User: The target is the proteinase inhibitor I42 chagasin domain-containing protein from Kitasatospora, possibly just one domain of it.

Target sequence: MTPKTAAAAGALLALAALAGCGTTGAALAPAAGAGPVVLDETADRTRVTVAAGSTVRTELHSTYWSPATSTDPALLAPAGPPSTAAGPSCQPGGGCGTVTTAFTARTPGTVRLTAHRSSCGEAKPCPPGEQDFTVEVEVTR

Starting minibinder: DIESIKELLKKFEKLLEKAKEVGKEYSPEYKDIYKKLKELVKKLEKIKNPKERKKLEKYIKNAIFDAYQQLYNLIEWYLKQQ

Predicted structure:
């Protein structure tokens, strides 16, 4: 069951409509000329600026992270379901792997991406300051 | 022990039923995980070597915990989007 396939087709259609002119209404296609803005744990408690139309993707390197949530989907909307992938040779209980969530920046303004985890593996509590993830995202025109 | 594992597996099964009520398509993957965990519990019942049995017991408990947390987090994420 893959509605994501239709979304990919939609993006391709938009590119095809503008392929003949590199400077026309495809100004929203800064995403076409640039890859997604990728945010990992090092972005915690920072601010980033992204253009409307851009893709933002969180990649949090523990399977114990909740998928990232936007505090205002009108500004920064989920672009499909989150995914969880264990790393190679991961054993259960260690939490090794990545939780990935993608968003589309839509409307100018400031919004936060947040995530939480209760554990850092083997039933151990996380070190102080490592249970929460927060990035302030400023969406610009 | 095996009784605590069966209780954890029952909790996971109940979470799978909740996922169906939310109507999310991720439950087939977690159903497959549940089936594999049931098979592992059957294997655990047949292991006589105490070291080997304890090792598999830990593996199963950790696997149930991971699957439960991942499914729980996914359900909560979908509910937040509504």
């Amino acid at each position: 069951m893959t509605p994501k396939t239709a979304a990919a087709a939609g993006a391709l259609l938009a590119l095809a409509a503008l392929a003949g002119c590199g400077t026309t209404g495809a100004a929203l296609a800064p995403a076409a000329g640039a890859g997604p803005v990728v945010l990992d744990e090092t972005a915690d408690r920072t601010r980033v600026t992204v253009a409307a139309g851009s893709t933002v993707r969180t990649e949090l390197h523990s399977t114990y992270w909740s998928p990232a949530t936007s505090t205002d989907p009108a500004l920064l909307a989920p672009a499909g379901p989150p995914s969880t992938a264990a790393g190679p040779s991961c054993q259960p209980g260690g939490g090794c792997g990545t939780v990935t969530t993608a968003f589309t920046a839509r409307t100018p303004g400031t919004v936060r991406l947040t995530a939480h985890r209760s554990s850092c593996g083997e039933a151990k509590p996380c070190p102080p300051g490592e249970q929460d993830f927060t990035v302030e995202v400023e969406v610009t025109r | 022990d095996i009784e605590s594992i069966k209780e954890l597996l029952k909790k996971f099964e109940k979470l799978l039923e909740k996922a169906k009520e939310v109507g999310k398509e991720y439950s087939p993957e977690y159903k497959d995980i549940y089936k594999k965990l049931k098979e592992l519990v059957k294997k655990l019942e047949k292991i006589k070597n105490p070291k080997e049995r304890k090792k598999l017991e830990k593996y199963i408990k950790n696997a149930i915990f991971d699957a439960y947390q991942q499914l729980y987090n996914l359900i909560e994420w979908y509910l937040k989007q509504q």

Expert: Nothing here is measured: the structures and all effects on binding are a model's predictions.

User: What does Y78H do in the binder's third helix?

Expert: Predicted affinity stays about level. Tyr78 only grazes the target's Pro81, and histidine makes no lasting contact, so there seems little to lose here. The starting design remains the incumbent, the best so far.

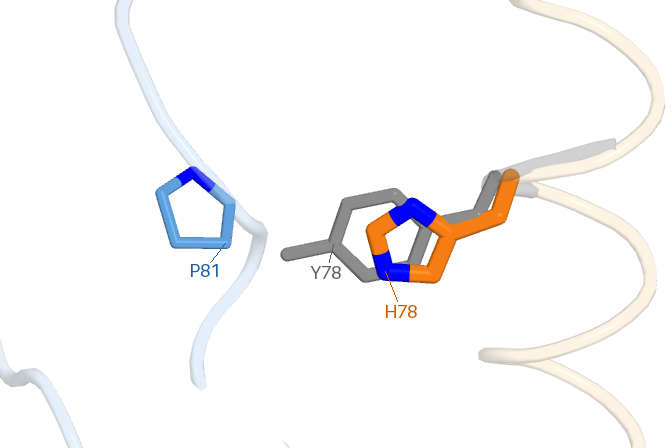
Y78H beside target Pro81, with the old side chain gray, the new one orange and target residues blue. These views use one predicted model apiece and draw its polar contacts as dashes; the discussion ignores those that don't recur across predictions.

User: And W77I with Q81V, on the same helix?

Expert: Predicted affinity falls sharply. Trp77 lies against the target's Pro67, Pro78, Pro82 and Thr101 and hydrogen-bonds to its Ala68 backbone, while Gln81 just brushes target Thr69 and Pro78. With both replaced, the model cannot place the binder reliably. This round alone cannot divide the blame.

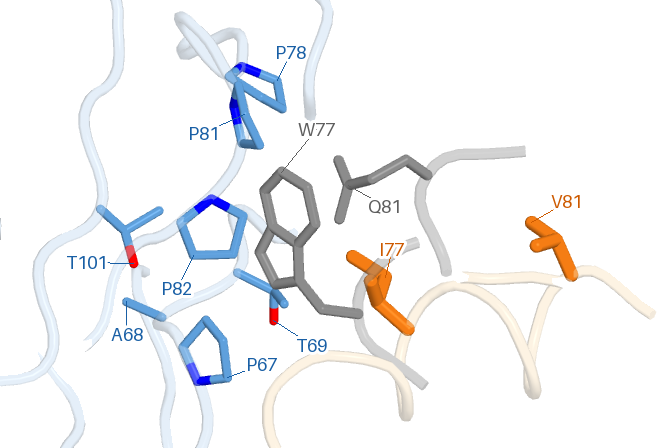
W77I and Q81V with target Pro67, Ala68, Thr69, Pro78, Pro82 and Thr101.

User: What about W77I alone?

Expert: Predicted affinity falls, though less steeply. The binder repositions, and Ile77 meets only target Ser66. Binder Asn73, Tyr78 and Gln81 gain contacts, but Asn62 loses its hydrogen bond to the target's Pro92 backbone. Isoleucine has neither a broad ring to cover prolines nor a side-chain NH to donate, which probably explains the loss. The comparison also suggests that Q81V added to the previous round's damage.

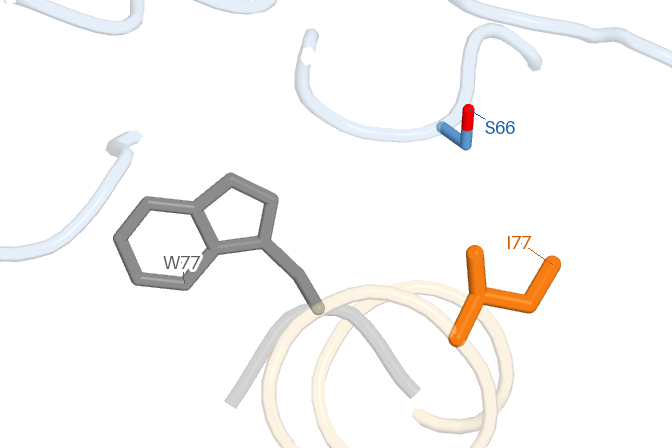
W77I near target Ser66, with the old binder superimposed on the new pose.

User: How does D66N fare, midway along helix 3?

Expert: It brings a large fall in predicted affinity. Asp66 nestles against the target's Tyr64 and Pro92, hydrogen-bonding to Tyr64 and to the Gly93 backbone. With asparagine, no trustworthy complex emerges. The shape is nearly the same, but the charge is gone and an accepting oxygen becomes a donating NH2, so the site appears to need the carboxylate.

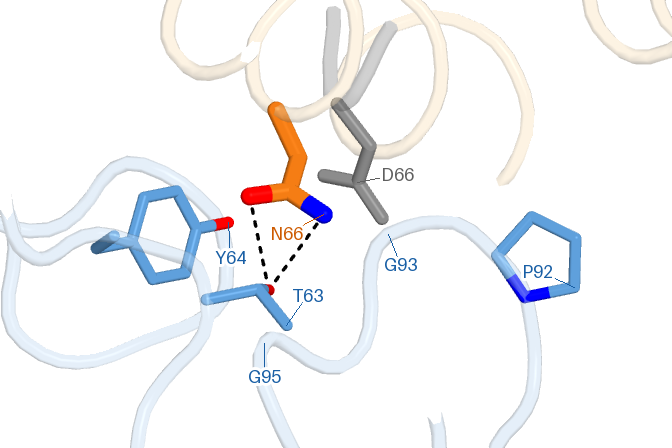
D66N among target Thr63, Tyr64, Pro92 and Gly93.

User: What happens with Q70A, a turn further along?

Expert: Predicted affinity drops a long way. Gln70 rests against Thr84, on a target strand. Alanine loses touch with the target, and the binder settles differently. The longer side chain may brace the helix in position.

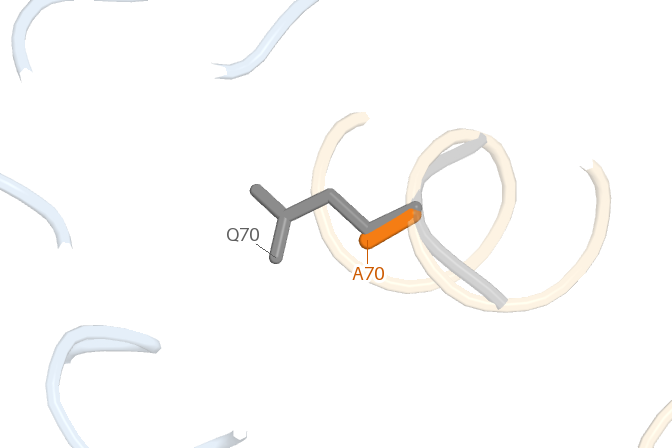
Q70A with the old binder superimposed on the new pose and no target residue near enough to draw.

User: Back at the binder's Asp66, what does D66V give?

Expert: A steep fall in predicted affinity, and no dependable placement. Valine's side chain cannot make aspartate's hydrogen bonds to target Tyr64 and Gly93, and its branched shape also suits a helix poorly.

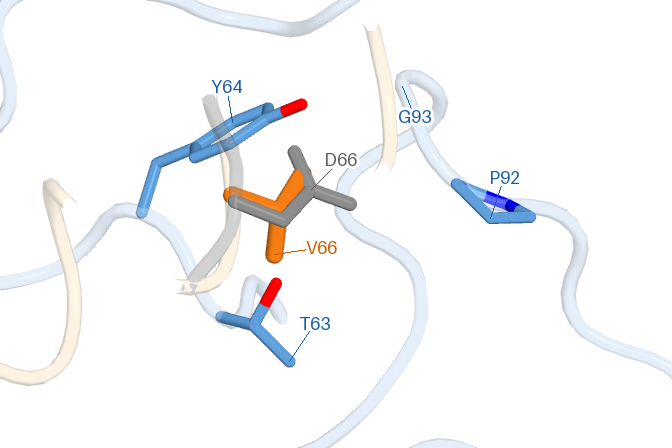
D66V near target Tyr64, Pro92 and Gly93, with the variant overlaid on the earlier pose.

User: And A63F, also in helix 3?

Expert: Predicted affinity hardly moves. Phenylalanine sits against target Pro92 just as alanine does, and binder Gln70 picks up a contact with target Thr63. There seems to be room for a ring but no reward for it, so the incumbent stands.

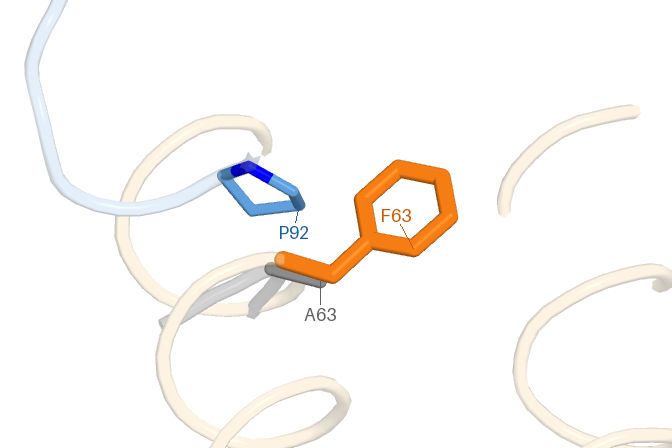
A63F beside target Pro92.

User: What about Y59H with Y78W, toward opposite ends of that helix?

Expert: Together they lower predicted affinity greatly. Tyr59 leans on target Pro92, Tyr78 skims target Pro81, and the variant has no reliable docking arrangement. Histidine may cover the proline less well, or tryptophan may crowd the other end. Neither replacement is tested alone.

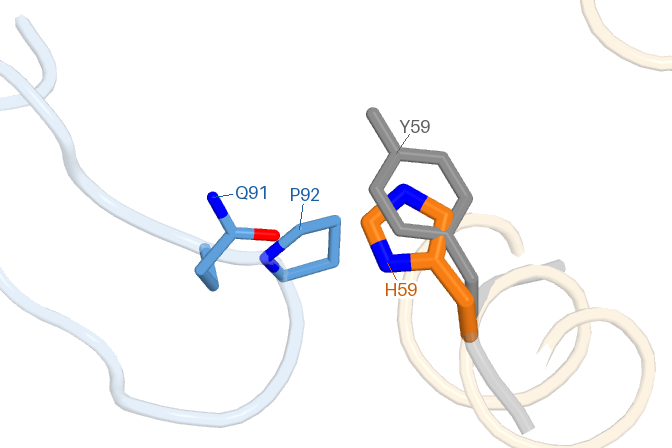
Y59H near target Gln91 and Pro92, with the variant overlaid on the earlier pose.

User: How do Y59L and Q70E work together?

Expert: Predicted affinity falls heavily. The binder moves, leaving Leu59 in faint contact with target Gln91 and Pro92, and Glu70 only grazing target Thr84. Both original side chains sit more snugly. Losing an aromatic face over proline could matter, as could adding a negative charge a turn from binder Asp66, but the effects cannot be separated.

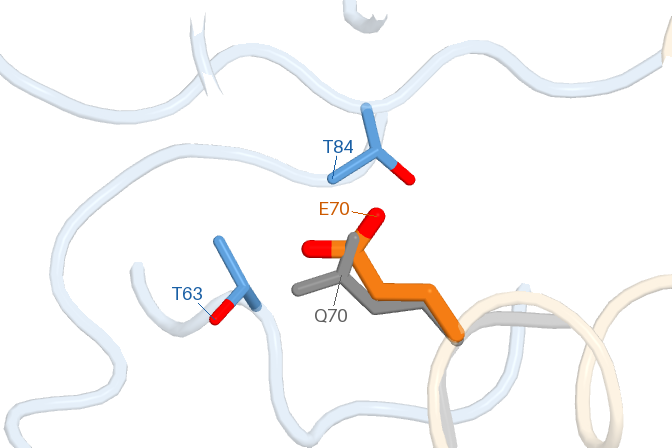
Q70E near target Thr63 and Thr84, with the old binder superimposed on the new pose.

User: What do N62G and Q81N do in helix 3?

Expert: They make predicted affinity fall. Asn62 touches target Pro92 and Gly93 and hydrogen-bonds to the Pro92 backbone, whereas glycine offers just a main-chain bond to Gly93. Asn81 brushes target Thr69 and Pro78 much as glutamine does, and binder Trp77 loses target Thr101. Glycine's lost packing and weak helix preference are plausible causes, though Q81N may contribute. The starting design is still the incumbent.

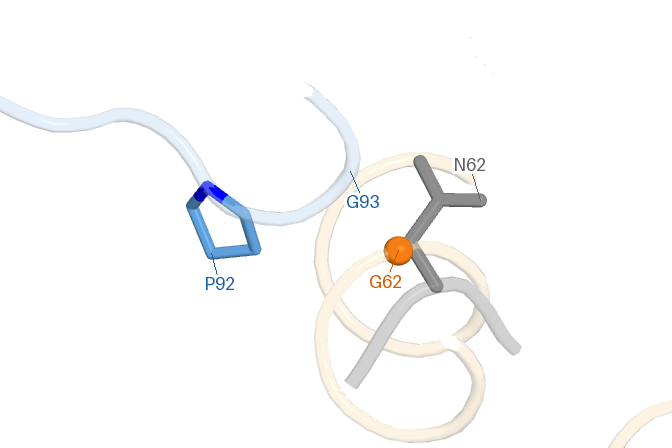
N62G beside target Pro92 and Gly93.

User: And the helix 3 neighbours, N73Y and L74M?

Expert: Predicted affinity plunges. Asn73 fits against target Ser66 and Leu74 against target Pro82, but with tyrosine and methionine the model finds no convincing complex. This stretch may lie too close to the target for longer side chains, although either replacement could be responsible.

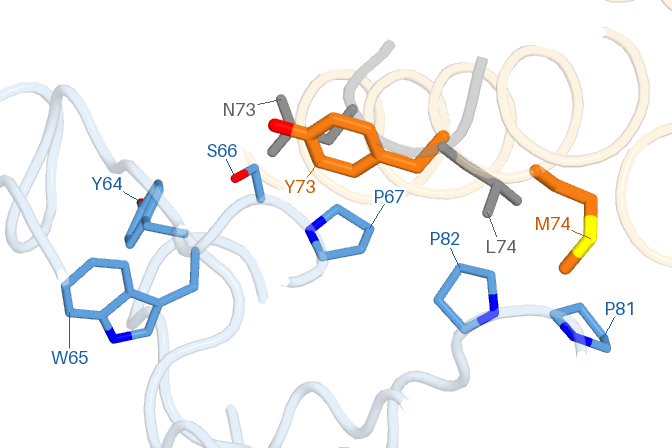
N73Y and L74M with target Tyr64, Trp65, Ser66, Pro67, Pro81 and Pro82.

User: What does K80I do near the binder's C-terminus?

Expert: Predicted affinity rises, and this variant becomes the incumbent. Lys80 lies against target Thr69, while isoleucine touches it only lightly, and binder Trp77 loses its contact with target Thr101. The contacts therefore don't explain the gain.

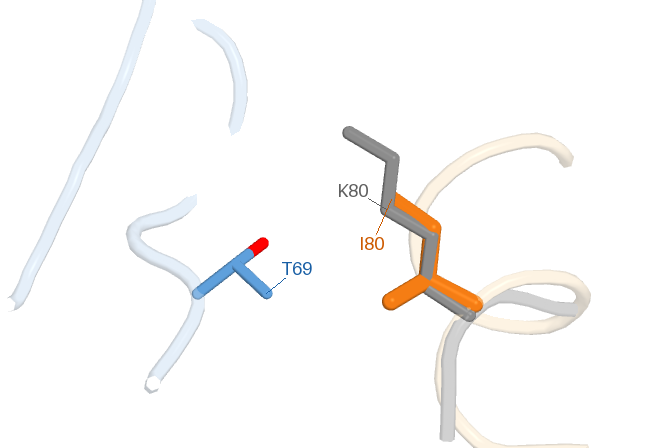
K80I beside target Thr69.

User: With Ile80 in place, what about E29Q in helix 2 and A67G in helix 3?

Expert: Predicted affinity goes up, so both join Ile80 in the incumbent. Glu29 has no persistent contact, but Gln29 hydrogen-bonds to the target's Thr84 backbone. Its amide can donate to a carbonyl, which glutamate normally cannot. Neither Ala67 nor Gly67 engages the target, and binder Trp77 trades a contact with target Pro81 for Thr101. The new bond is a tempting explanation, but this round credits only the pair.

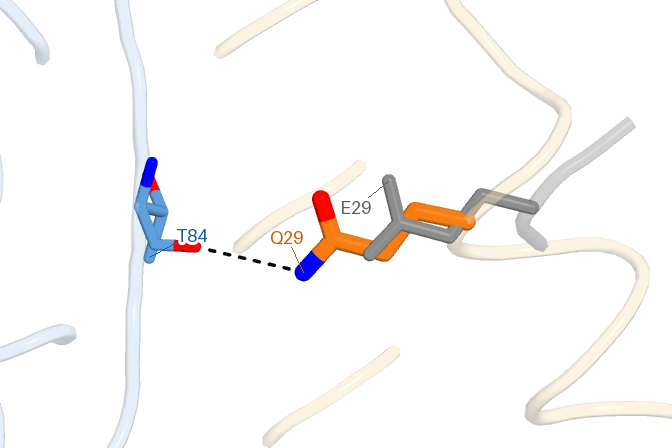
E29Q beside target Thr84.

User: What does Y30R do next door in helix 2?

Expert: Against the new incumbent, predicted affinity falls sharply. Tyr30 has only a glancing contact with target Thr84, yet arginine leaves the binder without a credible placement. So light a contact hardly accounts for that. Perhaps the ring supports the binder's own fold.

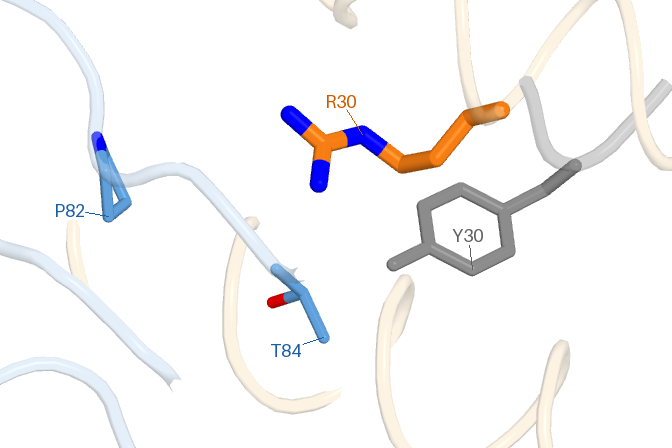
Y30R near target Pro82 and Thr84.

User: And Y30V together with L74F?

Expert: The fall in predicted affinity is large. Val30 no longer reaches target Thr84, while Phe74 keeps leucine's contact with target Pro82 and adds Pro67. Binder Gln69 gains target Tyr64, but Gln70 loses the hydrogen bond it makes to target Thr63 in the incumbent, and Trp77 loses target Thr101. Either the missing tyrosine or the bulkier Phe74 could be unsettling the fit.

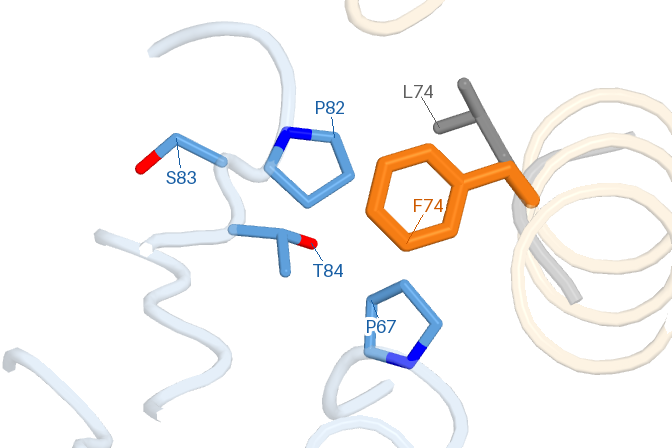
L74F with target Pro67, Pro82, Ser83 and Thr84.

User: What happens with Q29A?

Expert: Predicted affinity declines. Alanine cannot make Gln29's hydrogen bond to the target's Thr84 backbone and has no stable contact of its own. Since binder Gly67 is unchanged, this supports a real contribution from glutamine in the model, without showing whether the glycine helps. Gln29 stays.

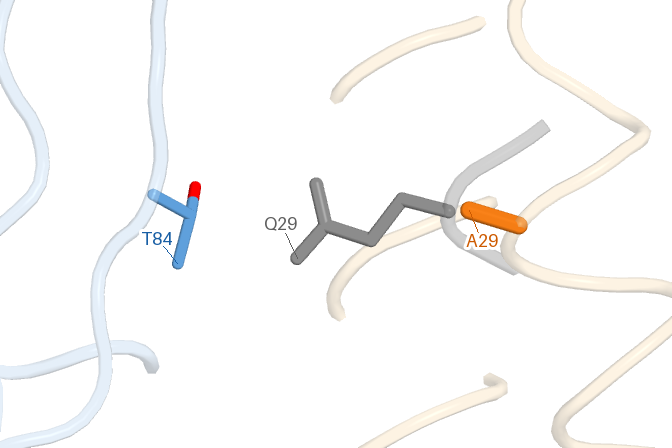
Q29A near target Thr84.

User: How does the incumbent respond to D66M?

Expert: Its predicted affinity falls steeply, and the binder's placement becomes uncertain. Methionine is long and nonpolar, a poor substitute in Asp66's hydrogen bonds to target Tyr64 and Gly93. Asparagine, valine and methionine all lack the carboxylate, the likeliest common cause.

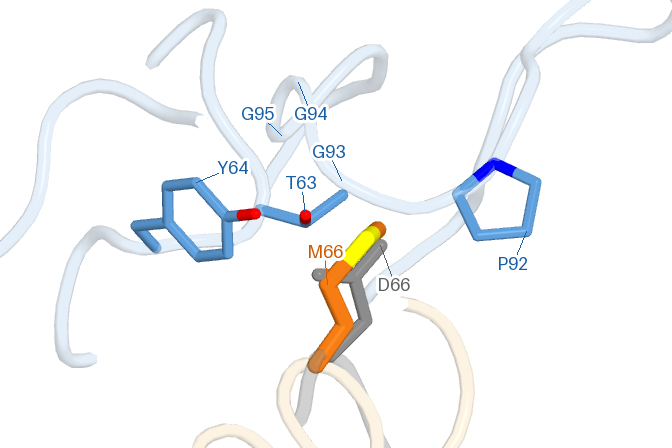
D66M near target Tyr64, Pro92 and Gly93, with the variant overlaid on the earlier pose.

User: And Y78E in helix 3?

Expert: Predicted affinity is essentially unchanged, and the incumbent stays. Tyr78 skims target Pro81 and Pro82, glutamate skims only Pro81, and binder Trp77 gains a contact with Pro81. As with histidine, this looks like a forgiving position at the rim.

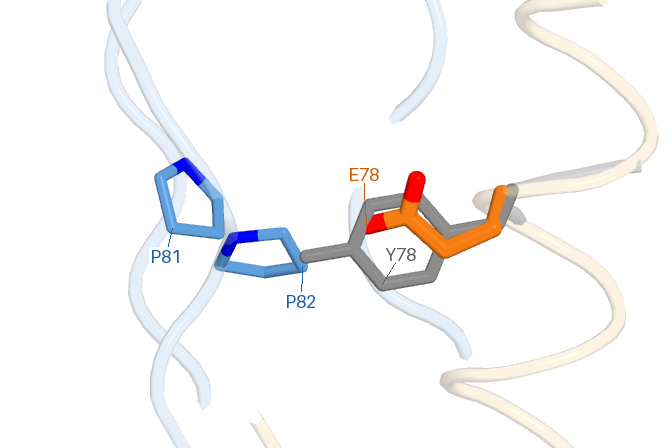
Y78E beside target Pro81 and Pro82.

User: Which design comes out best, and what does this target want?

Expert: The best carries E29Q, A67G and K80I. Its predicted affinity is above the starting design's, and its interface is modelled with confidence.

Final sequence: DIESIKELLKKFEKLLEKAKEVGKEYSPQYKDIYKKLKELVKKLEKIKNPKERKKLEKYIKNAIFDGYQQLYNLIEWYLIQQ

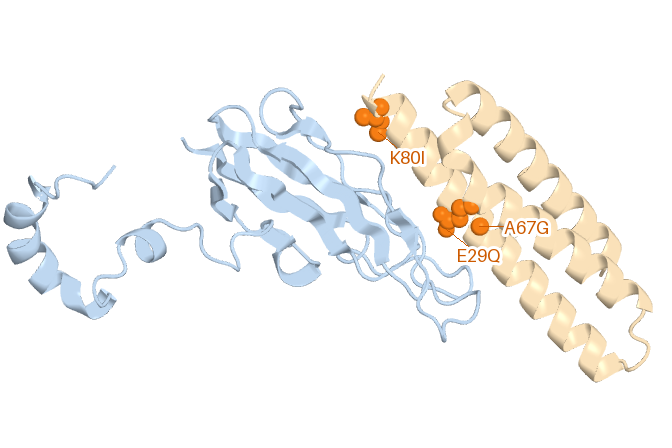
The final complex, with the target pale blue, the binder pale orange and the side chains changed by E29Q, A67G and K80I as orange spheres.

The predictions favor a helix that covers the target's prolines and forms well-placed hydrogen bonds, often to its backbone. On the binder, the clearest preferences are Asp66, whose carboxylate bonds to target Tyr64 and Gly93; Trp77, whose broad ring spans target Pro67, Pro78 and Pro82; and Gln70, whose long polar side chain reaches target Thr63 and Thr84. Helix 2 adds the amide of Gln29, bonded to the target's Thr84 backbone. Tyr30 and Ile80 are also favored, for reasons the contacts leave unclear.

The evidence is weaker for the binder's aromatic Tyr59 and small polar Asn62 at target Pro92, Asn73 at Ser66 and aliphatic Leu74 at Pro82, because these change only in pairs. Binder Phe65 lies against target Tyr64, Ser119 and Ala123, and Tyr26 against Pro81, but neither is tested. Binder position 63 tolerates phenylalanine, and 78 tolerates histidine or glutamate, without predicted gain.

The predictions argue against removing the binder's carboxylate at 66, shrinking 29, 70 or 77, or replacing Tyr30, and they suggest caution with extra bulk at 73 and 74.